An isoleucine with two aspartates beside it on a helix marks this site, setting a greasy side chain among negative charges. The target is a YozE SAM-like domain-containing protein from Bacteroidota, possibly just one domain of it, and the binder is a nanobody.

Target sequence: MDSIVEVLNSIKQRPAMYIGRDSISCLKAFLDGWYFRNPTGVVDTDVMNKFQDWTEKKYSTKSSKSWSDILLYNSQDESKALELFFKDFDEFIDNHKLDG

Starting nanobody: EVQLVESGGGLVQPGGSLRLSCAASGFTSIYRQMAWFRQAPGKEREGVSGILRVSSRTYYADSVKGRFTISSDNAKNTVYLQMNSLRPEDTAVYYCARASSLTSMTLDPENYKYWGKGTLVTVSS

The predicted pose of the binder on its target:
């Protein structure tokens, strides 16, 4: 089965292998392309929607910006935004309650 | 607070089987990798098997492949290790652990924050 969380685990360990650069925009494009290839085969498709909502709350934004644009705006640097993404995603996952 | 409690250890003869359980409590995400480790007297703690519950992806140390099976019951927040064809060298204290961050398939203990107290498995005639 395909998992967004599993792919993010792999990308965090070896970013150059998967996305070529330390860039949040490259990560976003990679994930979008990866998902579109086999959307029905992904077991955790809602995790990024929940992360989007969590990010909007954390940064107090009501705009239509994606999580990647929100983090890029707050970091003003593609590489720093990518570092911030992995920090924020870890925080988000740890605050996610077990679904009964 | 996350707590992990192992059970199912005991004394068994070579060739026998045991099933270990790890009951997790507190806020535990299915998005975090869980694993079994073991430590024999005089040896470093070593990884045995891991699972990412959200995808059901599993992995095993070479020394246990084909003999041990990791599984989960997510409704019970419990991970299992089925140990078959046990050998004297499988004698160890077995620990359940949960990862604290995004990590690839790894049995490096540095990537695990939460640990149970362990359950003793003795394989002897």
């Amino acid at each position: 089965m395909d998992s967004i969380v599993e792919v993010l685990n792999s990308i965090k360990q070896r970013p150059a292998m998967y996305i070529g650069r330390d860039s949040i925009s490259c990560l976003k494009a990679f994930l979008d392309g990866w998902y579109f290839r086999n959307p029905t085969g992904v077991v955790d498709t809602d995790v990024m929607n929940k992360f989007q909502d969590w990010t909007e709350k954390k940064y107090s934004t009501k705009s239509s910006k994606s999580w990647s644009d929100i983090l890029l705006y707050n970091s003003q640097d593609e590489s720093k935004a990518l570092e911030l993404f992995f920090k924020d995603f870890d925080e988000f996952i740890d605050n996610h309650k077990l679904d009964g | 607070e996350v707590q992990l409690v192992e059970s199912g250890g005991g004394l068994v003869q070579p060739g026998g089987s045991l099933r270990l359980s790890c009951a997790a409590s507190g806020f535990t995400s299915i998005y975090r990798q869980m694993a079994w480790f073991r430590q024999a007297p005089g040896k470093e703690r070593e990884g045995v098997s891991g699972i990412l519950r959200v995808s059901s992806r599993t992995y095993y140390a070479d020394s246990v492949k084909g003999r041990f099976t990791i599984s989960s019951d997510n409704a019970k927040n419990t991970v299992y290790l089925q140990m078959n064809s046990l050998r004297p060298e499988d004698t160890a204290v077995y620990y359940c652990a949960r990862a604290s961050s995004l990590t690839s398939m790894t049995l490096d203990p540095e990537n695990y924050k939460y640990w149970g107290k362990g359950t003793l498995v003795t394989v002897s005639s």

Every structure and outcome here comes from a model, and none has been checked by experiment. Mutations are always in the nanobody, numbered sequentially along its chain, and the residues they contact are the target's. Each mutant is built on the running best, initially the starting design.

Would T103R be predicted to bind more weakly than the running best, or more strongly? T103, in CDR3, hydrogen-bonds through its backbone to target N9.

Prediction: Weaker, most likely. The mutant cannot be placed reliably, perhaps because arginine is too long for this spot.

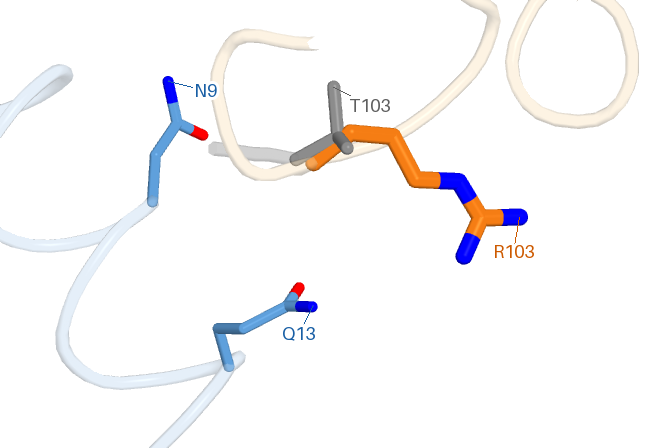
T103R near target N9 and Q13, with the old side chain gray, the new one orange and target residues blue. In every panel, a dashed line is a polar contact in that particular model; a bond that most other predictions lack is treated as absent in the text.

Imagine changing only R32E. R32, in CDR1, forms salt bridges with target D90 and D94, hydrogen-bonds to D90's backbone and rests on I93. How would predicted affinity compare?

Prediction: Lower. No dependable binding arrangement emerges; glutamate is probably repelled by the two aspartates.

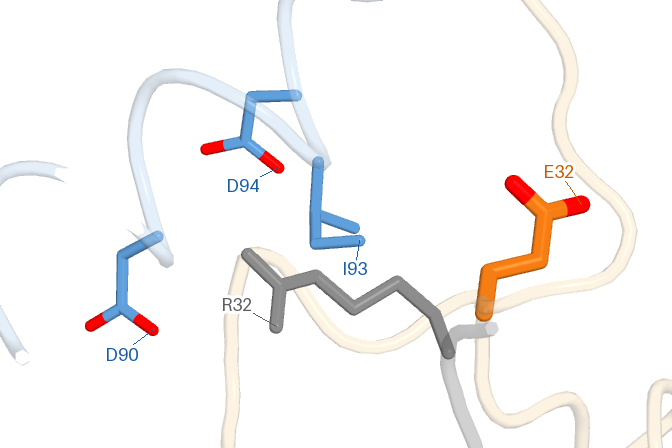
R32E beside target D90, I93 and D94.

For F27G, which way does predicted binding move? F27, in CDR1, lies against target K97.

Prediction: Upward. Glycine gives up that contact and at most grazes D94. The contacts don't explain the gain, though the loop may settle more easily without the ring. F27G joins the running best.

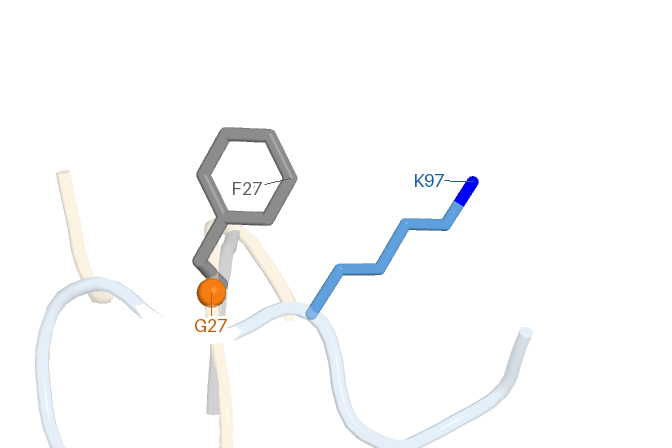
F27G near target K97.

True or false: S104G+D108R strengthens predicted binding. In CDR3, S104 brushes target Q13, while D108 has no lasting contact.

Prediction: False; binding weakens, and the mutant's placement is uncertain. Glycine may loosen the loop, but the charge reversal could equally be responsible.

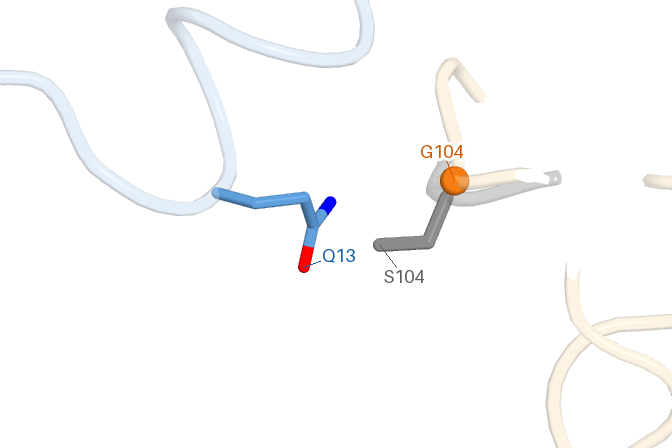
S104G near target Q13.

Is R32K+L102R a predicted help, a hindrance or neither? R32 pairs with the aspartates. L102, in CDR3, nestles among target L8, N9, K12, F86 and F89, its backbone bonding to D90.

Prediction: A large hindrance, with no convincing complex. Forcing a charge into leucine's largely hydrophobic pocket is the likeliest cause, although lysine may contribute.

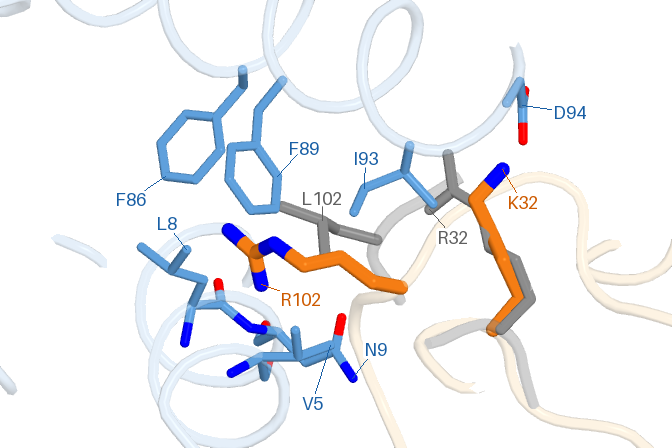
L102R+R32K laid onto the earlier design's pose, with target V5, L8, N9, F86, F89, I93 and D94.

Would M34I+S104P be expected to bind more weakly or more strongly? M34, in CDR1, makes no consistent target contact, and S104 just reaches Q13.

Prediction: Stronger, most likely. Proline sits against Q13 and may stiffen CDR3. I34 stays off the target but could act indirectly, so the credit cannot be divided. Both are carried forward.

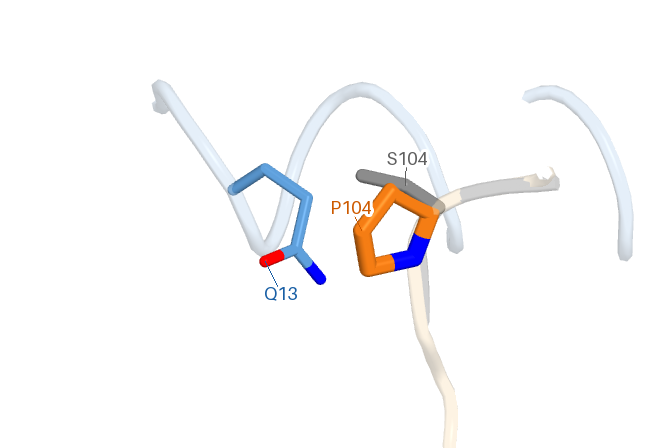
S104P next to target Q13.

Suppose the only difference is R32Y, replacing the arginine that spans target D90, I93 and D94. How would modelled affinity compare?

Prediction: Much lower. The model finds no trustworthy fit. Tyrosine gives up the salt bridges, and its rigid ring may crowd the helix.

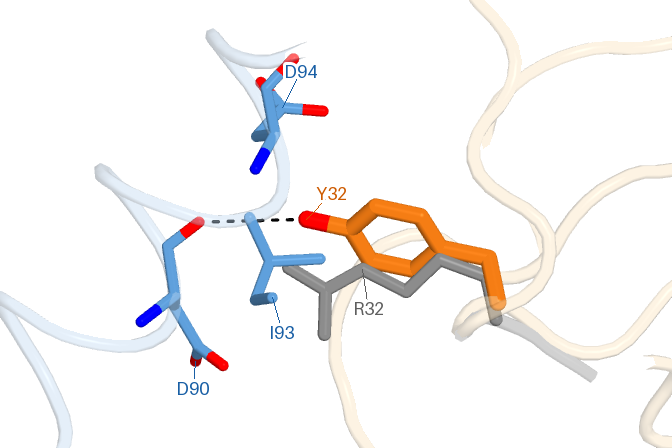
R32Y beside target D90, I93 and D94.

In which direction does R32P+S100Q shift predicted binding? R32 holds its salt bridges, and S100, in CDR3, skims target D94.

Prediction: Downward. P32 keeps only the I93 contact, and Q100 lightly touches D90, I93 and D94. Nanobody S29, S101 and L102 gain contacts on that helix, apparently too little to compensate. Proline may also strain CDR1.

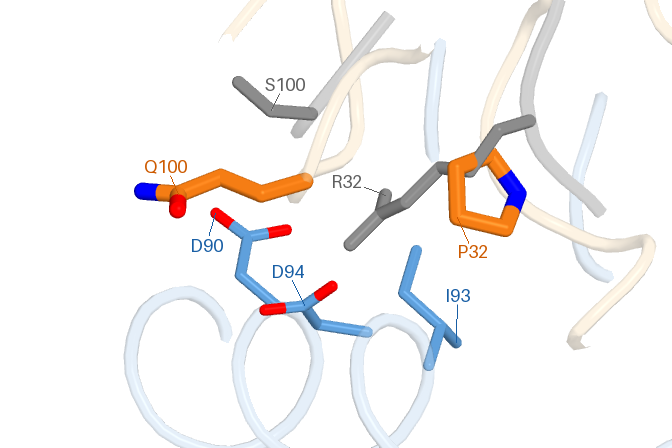
R32P+S100Q facing target D90, I93 and D94.

True or false: G27F+L52F improves predicted binding. G27 has no steady partner, and L52, in CDR2, leans on target E6.

Prediction: False; binding is far weaker. F27 meets N95 and K97, and F52 still touches E6, but nanobody M105 loses its contact there. Restoring F27 undoes an earlier gain, and the ring at 52 may add crowding.

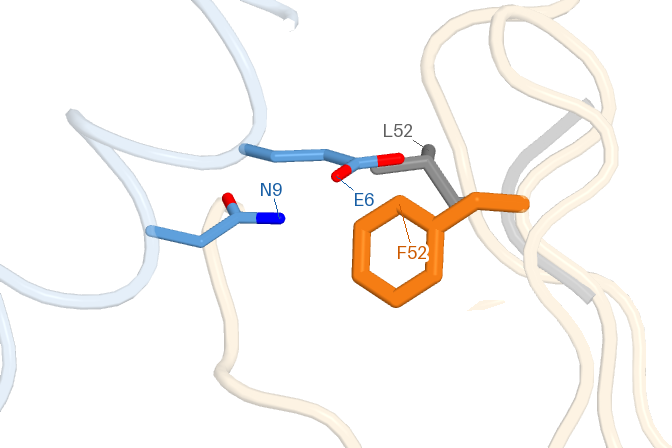
L52F near target E6 and N9.

What is your forecast for I30T+R57K: help, hindrance or neither? I30, in CDR1, grazes target D99. R57, in CDR2, lies along E6 and forms a salt bridge with it.

Prediction: A hindrance. T30 brushes target G100. K57 keeps both interactions, but nanobody S55 loses its hydrogen bond to E6, suggesting that charge alone may not preserve this cluster.

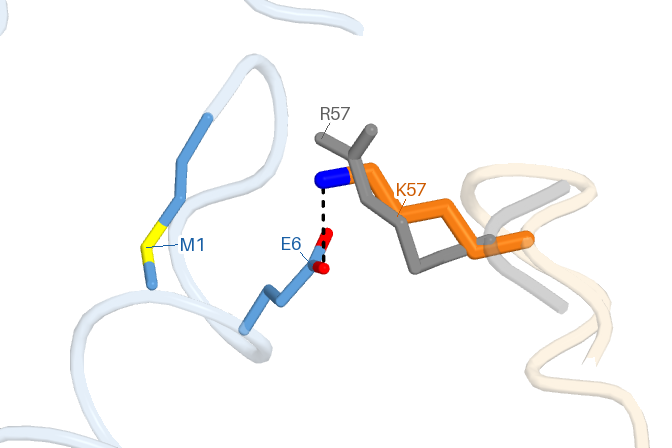
R57K with target M1 and E6.

Would R32V+T103V be predicted to bind more weakly or more strongly? R32 engages target D90, I93 and D94, and T103's backbone bonds to N9.

Prediction: Much stronger. V32 touches only I93, and V103 keeps the backbone bond. Nanobody S29 gains a hydrogen bond to I93's backbone, Y31 reaches H96, and L52 reaches V5. Compact, branched side chains may seat the loops well enough to outweigh the lost salt bridges, though neither mutation is tested alone. Both enter the running best.

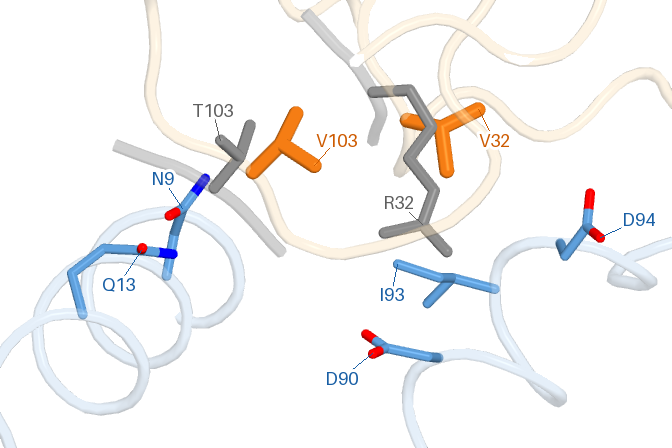
R32V+T103V with target N9, Q13, D90, I93 and D94.

Picture a version differing only by V54Y+R98K. V54, in CDR2, contacts target V5 and D44. R98, in CDR3, grips D94 by a salt bridge and a hydrogen bond to its backbone. How would computed affinity compare?

Prediction: Much lower, with no reliable placement. Tyrosine may be too bulky, or lysine unable to reproduce arginine's double grip.

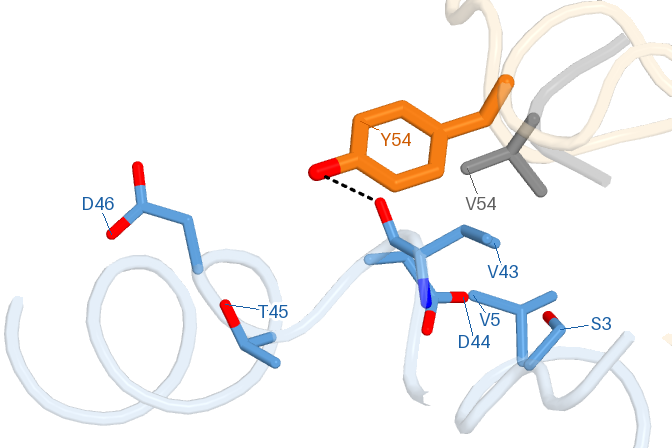
V54Y near target S3, V5, V43 and D44.

For P104T+K113S, which way does predicted binding go? In CDR3, P104 rests on target Q13, and K113 only just meets D94.

Prediction: Sharply downward. T104 makes a backbone hydrogen bond to N9 instead of touching Q13, and S113 has no regular partner. Nanobody L52 and V54 both leave V5, hinting that the binder shifts.

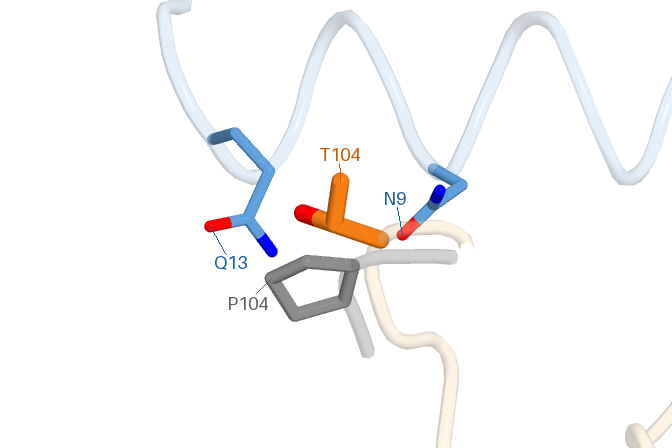
P104T near target N9 and Q13.

True or false: Y31F+P104E strengthens modelled binding. Y31, in CDR1, covers target V5, V47, I93 and H96, while P104 touches Q13.

Prediction: False; binding weakens. F31 loses H96, E104 still meets Q13, and nanobody L52 slips off V5. Either tyrosine's hydroxyl or proline's rigidity could be what is missed.

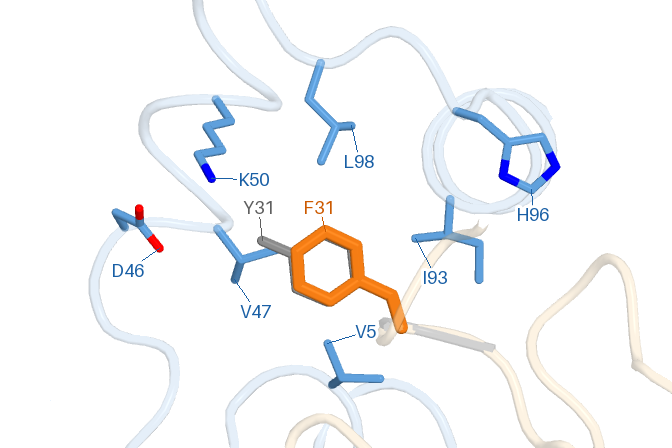
Y31F among target V5, V47, I93 and H96.

Should V103S be expected to help, hinder or do neither? V103 bonds to target N9 through its backbone.

Prediction: A hindrance. That bond survives, and nanobody S101 gains contacts with D90 and I93. However, S29 loses its bond to I93, Y31 leaves H96, and V54 leaves V5. Valine's branched shape probably helps position the loop in a way serine cannot.

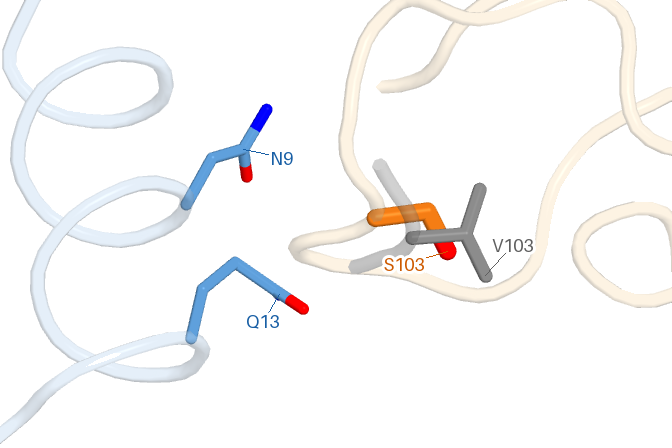
V103S near target N9 and Q13.

Would V32H+V54I give weaker or stronger predicted binding? V32 sits on target I93, and V54 on V5 and D44.

Prediction: Weaker, most likely. H32 adds a hydrogen bond to D94, and I54 also reaches V43. Despite further gains nearby, nanobody S29 and R98 lose their bonds to the target's backbone, and Y31 loses H96. The larger side chains may displace the loops.

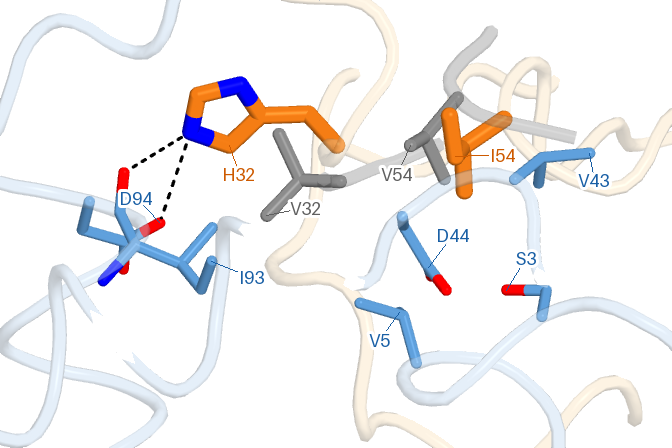
V54I+V32H with target V5, V43, D44, I93 and D94.

Imagine changing only S29F+P104M. S29, in CDR1, hydrogen-bonds to the backbone of target I93, and P104 lies against Q13. How would predicted affinity compare?

Prediction: Much lower. F29 bonds through its backbone to D99 instead. M104 keeps Q13 and adds a backbone bond to N9, and nanobody K113 gains a salt bridge with D94. Yet Y31 loses H96, and L52 and V54 lose V5, so the new polar contacts seem a poor exchange for that packing.

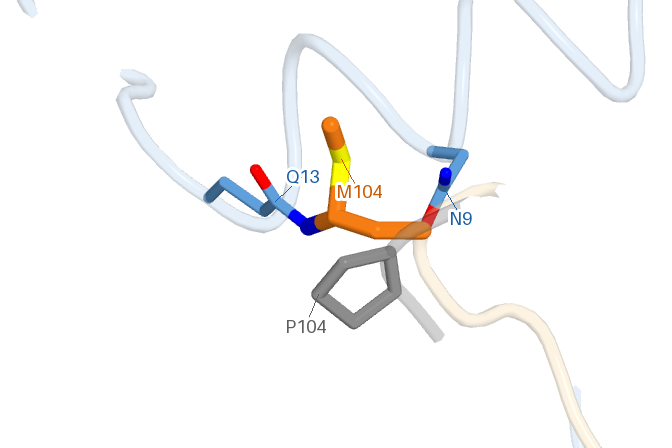
P104M near target N9 and Q13.

The best design overall carries F27G+R32V+M34I+T103V+S104P. It is predicted to bind far better than the start, and its interface is modelled with confidence.

Final nanobody: EVQLVESGGGLVQPGGSLRLSCAASGGTSIYVQIAWFRQAPGKEREGVSGILRVSSRTYYADSVKGRFTISSDNAKNTVYLQMNSLRPEDTAVYYCARASSLVPMTLDPENYKYWGKGTLVTVSS

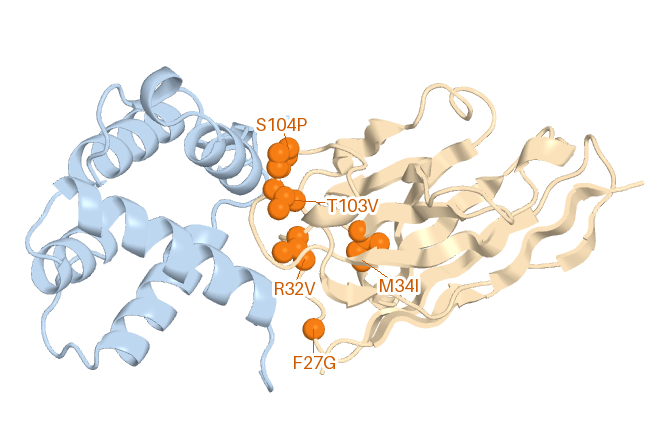
The final complex, with the target pale blue, the binder pale orange and side chains that differ from the start as orange spheres.

For this target, the predictions favor hydrophobic packing bordered by well-placed polar contacts. Nanobody L102 fills the pocket around target L8, F86 and F89, while Y31 spreads over V5, V47, I93 and H96. Compact valine at nanobody position 32 and serine at 29 meet target I93, and V103 and P104 hold CDR3 against target N9 and Q13. Modest aliphatic side chains at nanobody 52 and 54 cover target V5, and glycine is preferred to phenylalanine at nanobody 27. Arginines suit nanobody 57 and 98, facing target E6 and D94, with S55 also bonding to E6.

The predictions discourage acid or aromatic bulk at nanobody 32, and arginine or serine at 103. With less certainty, because these mutations come in pairs, they also discourage charge at 102, rings at 29, 52 or 54, lysine at 57 or 98, and replacing proline at 104. Extra hydrogen bonds and salt bridges are not favored when they cost packing on target V5 and H96.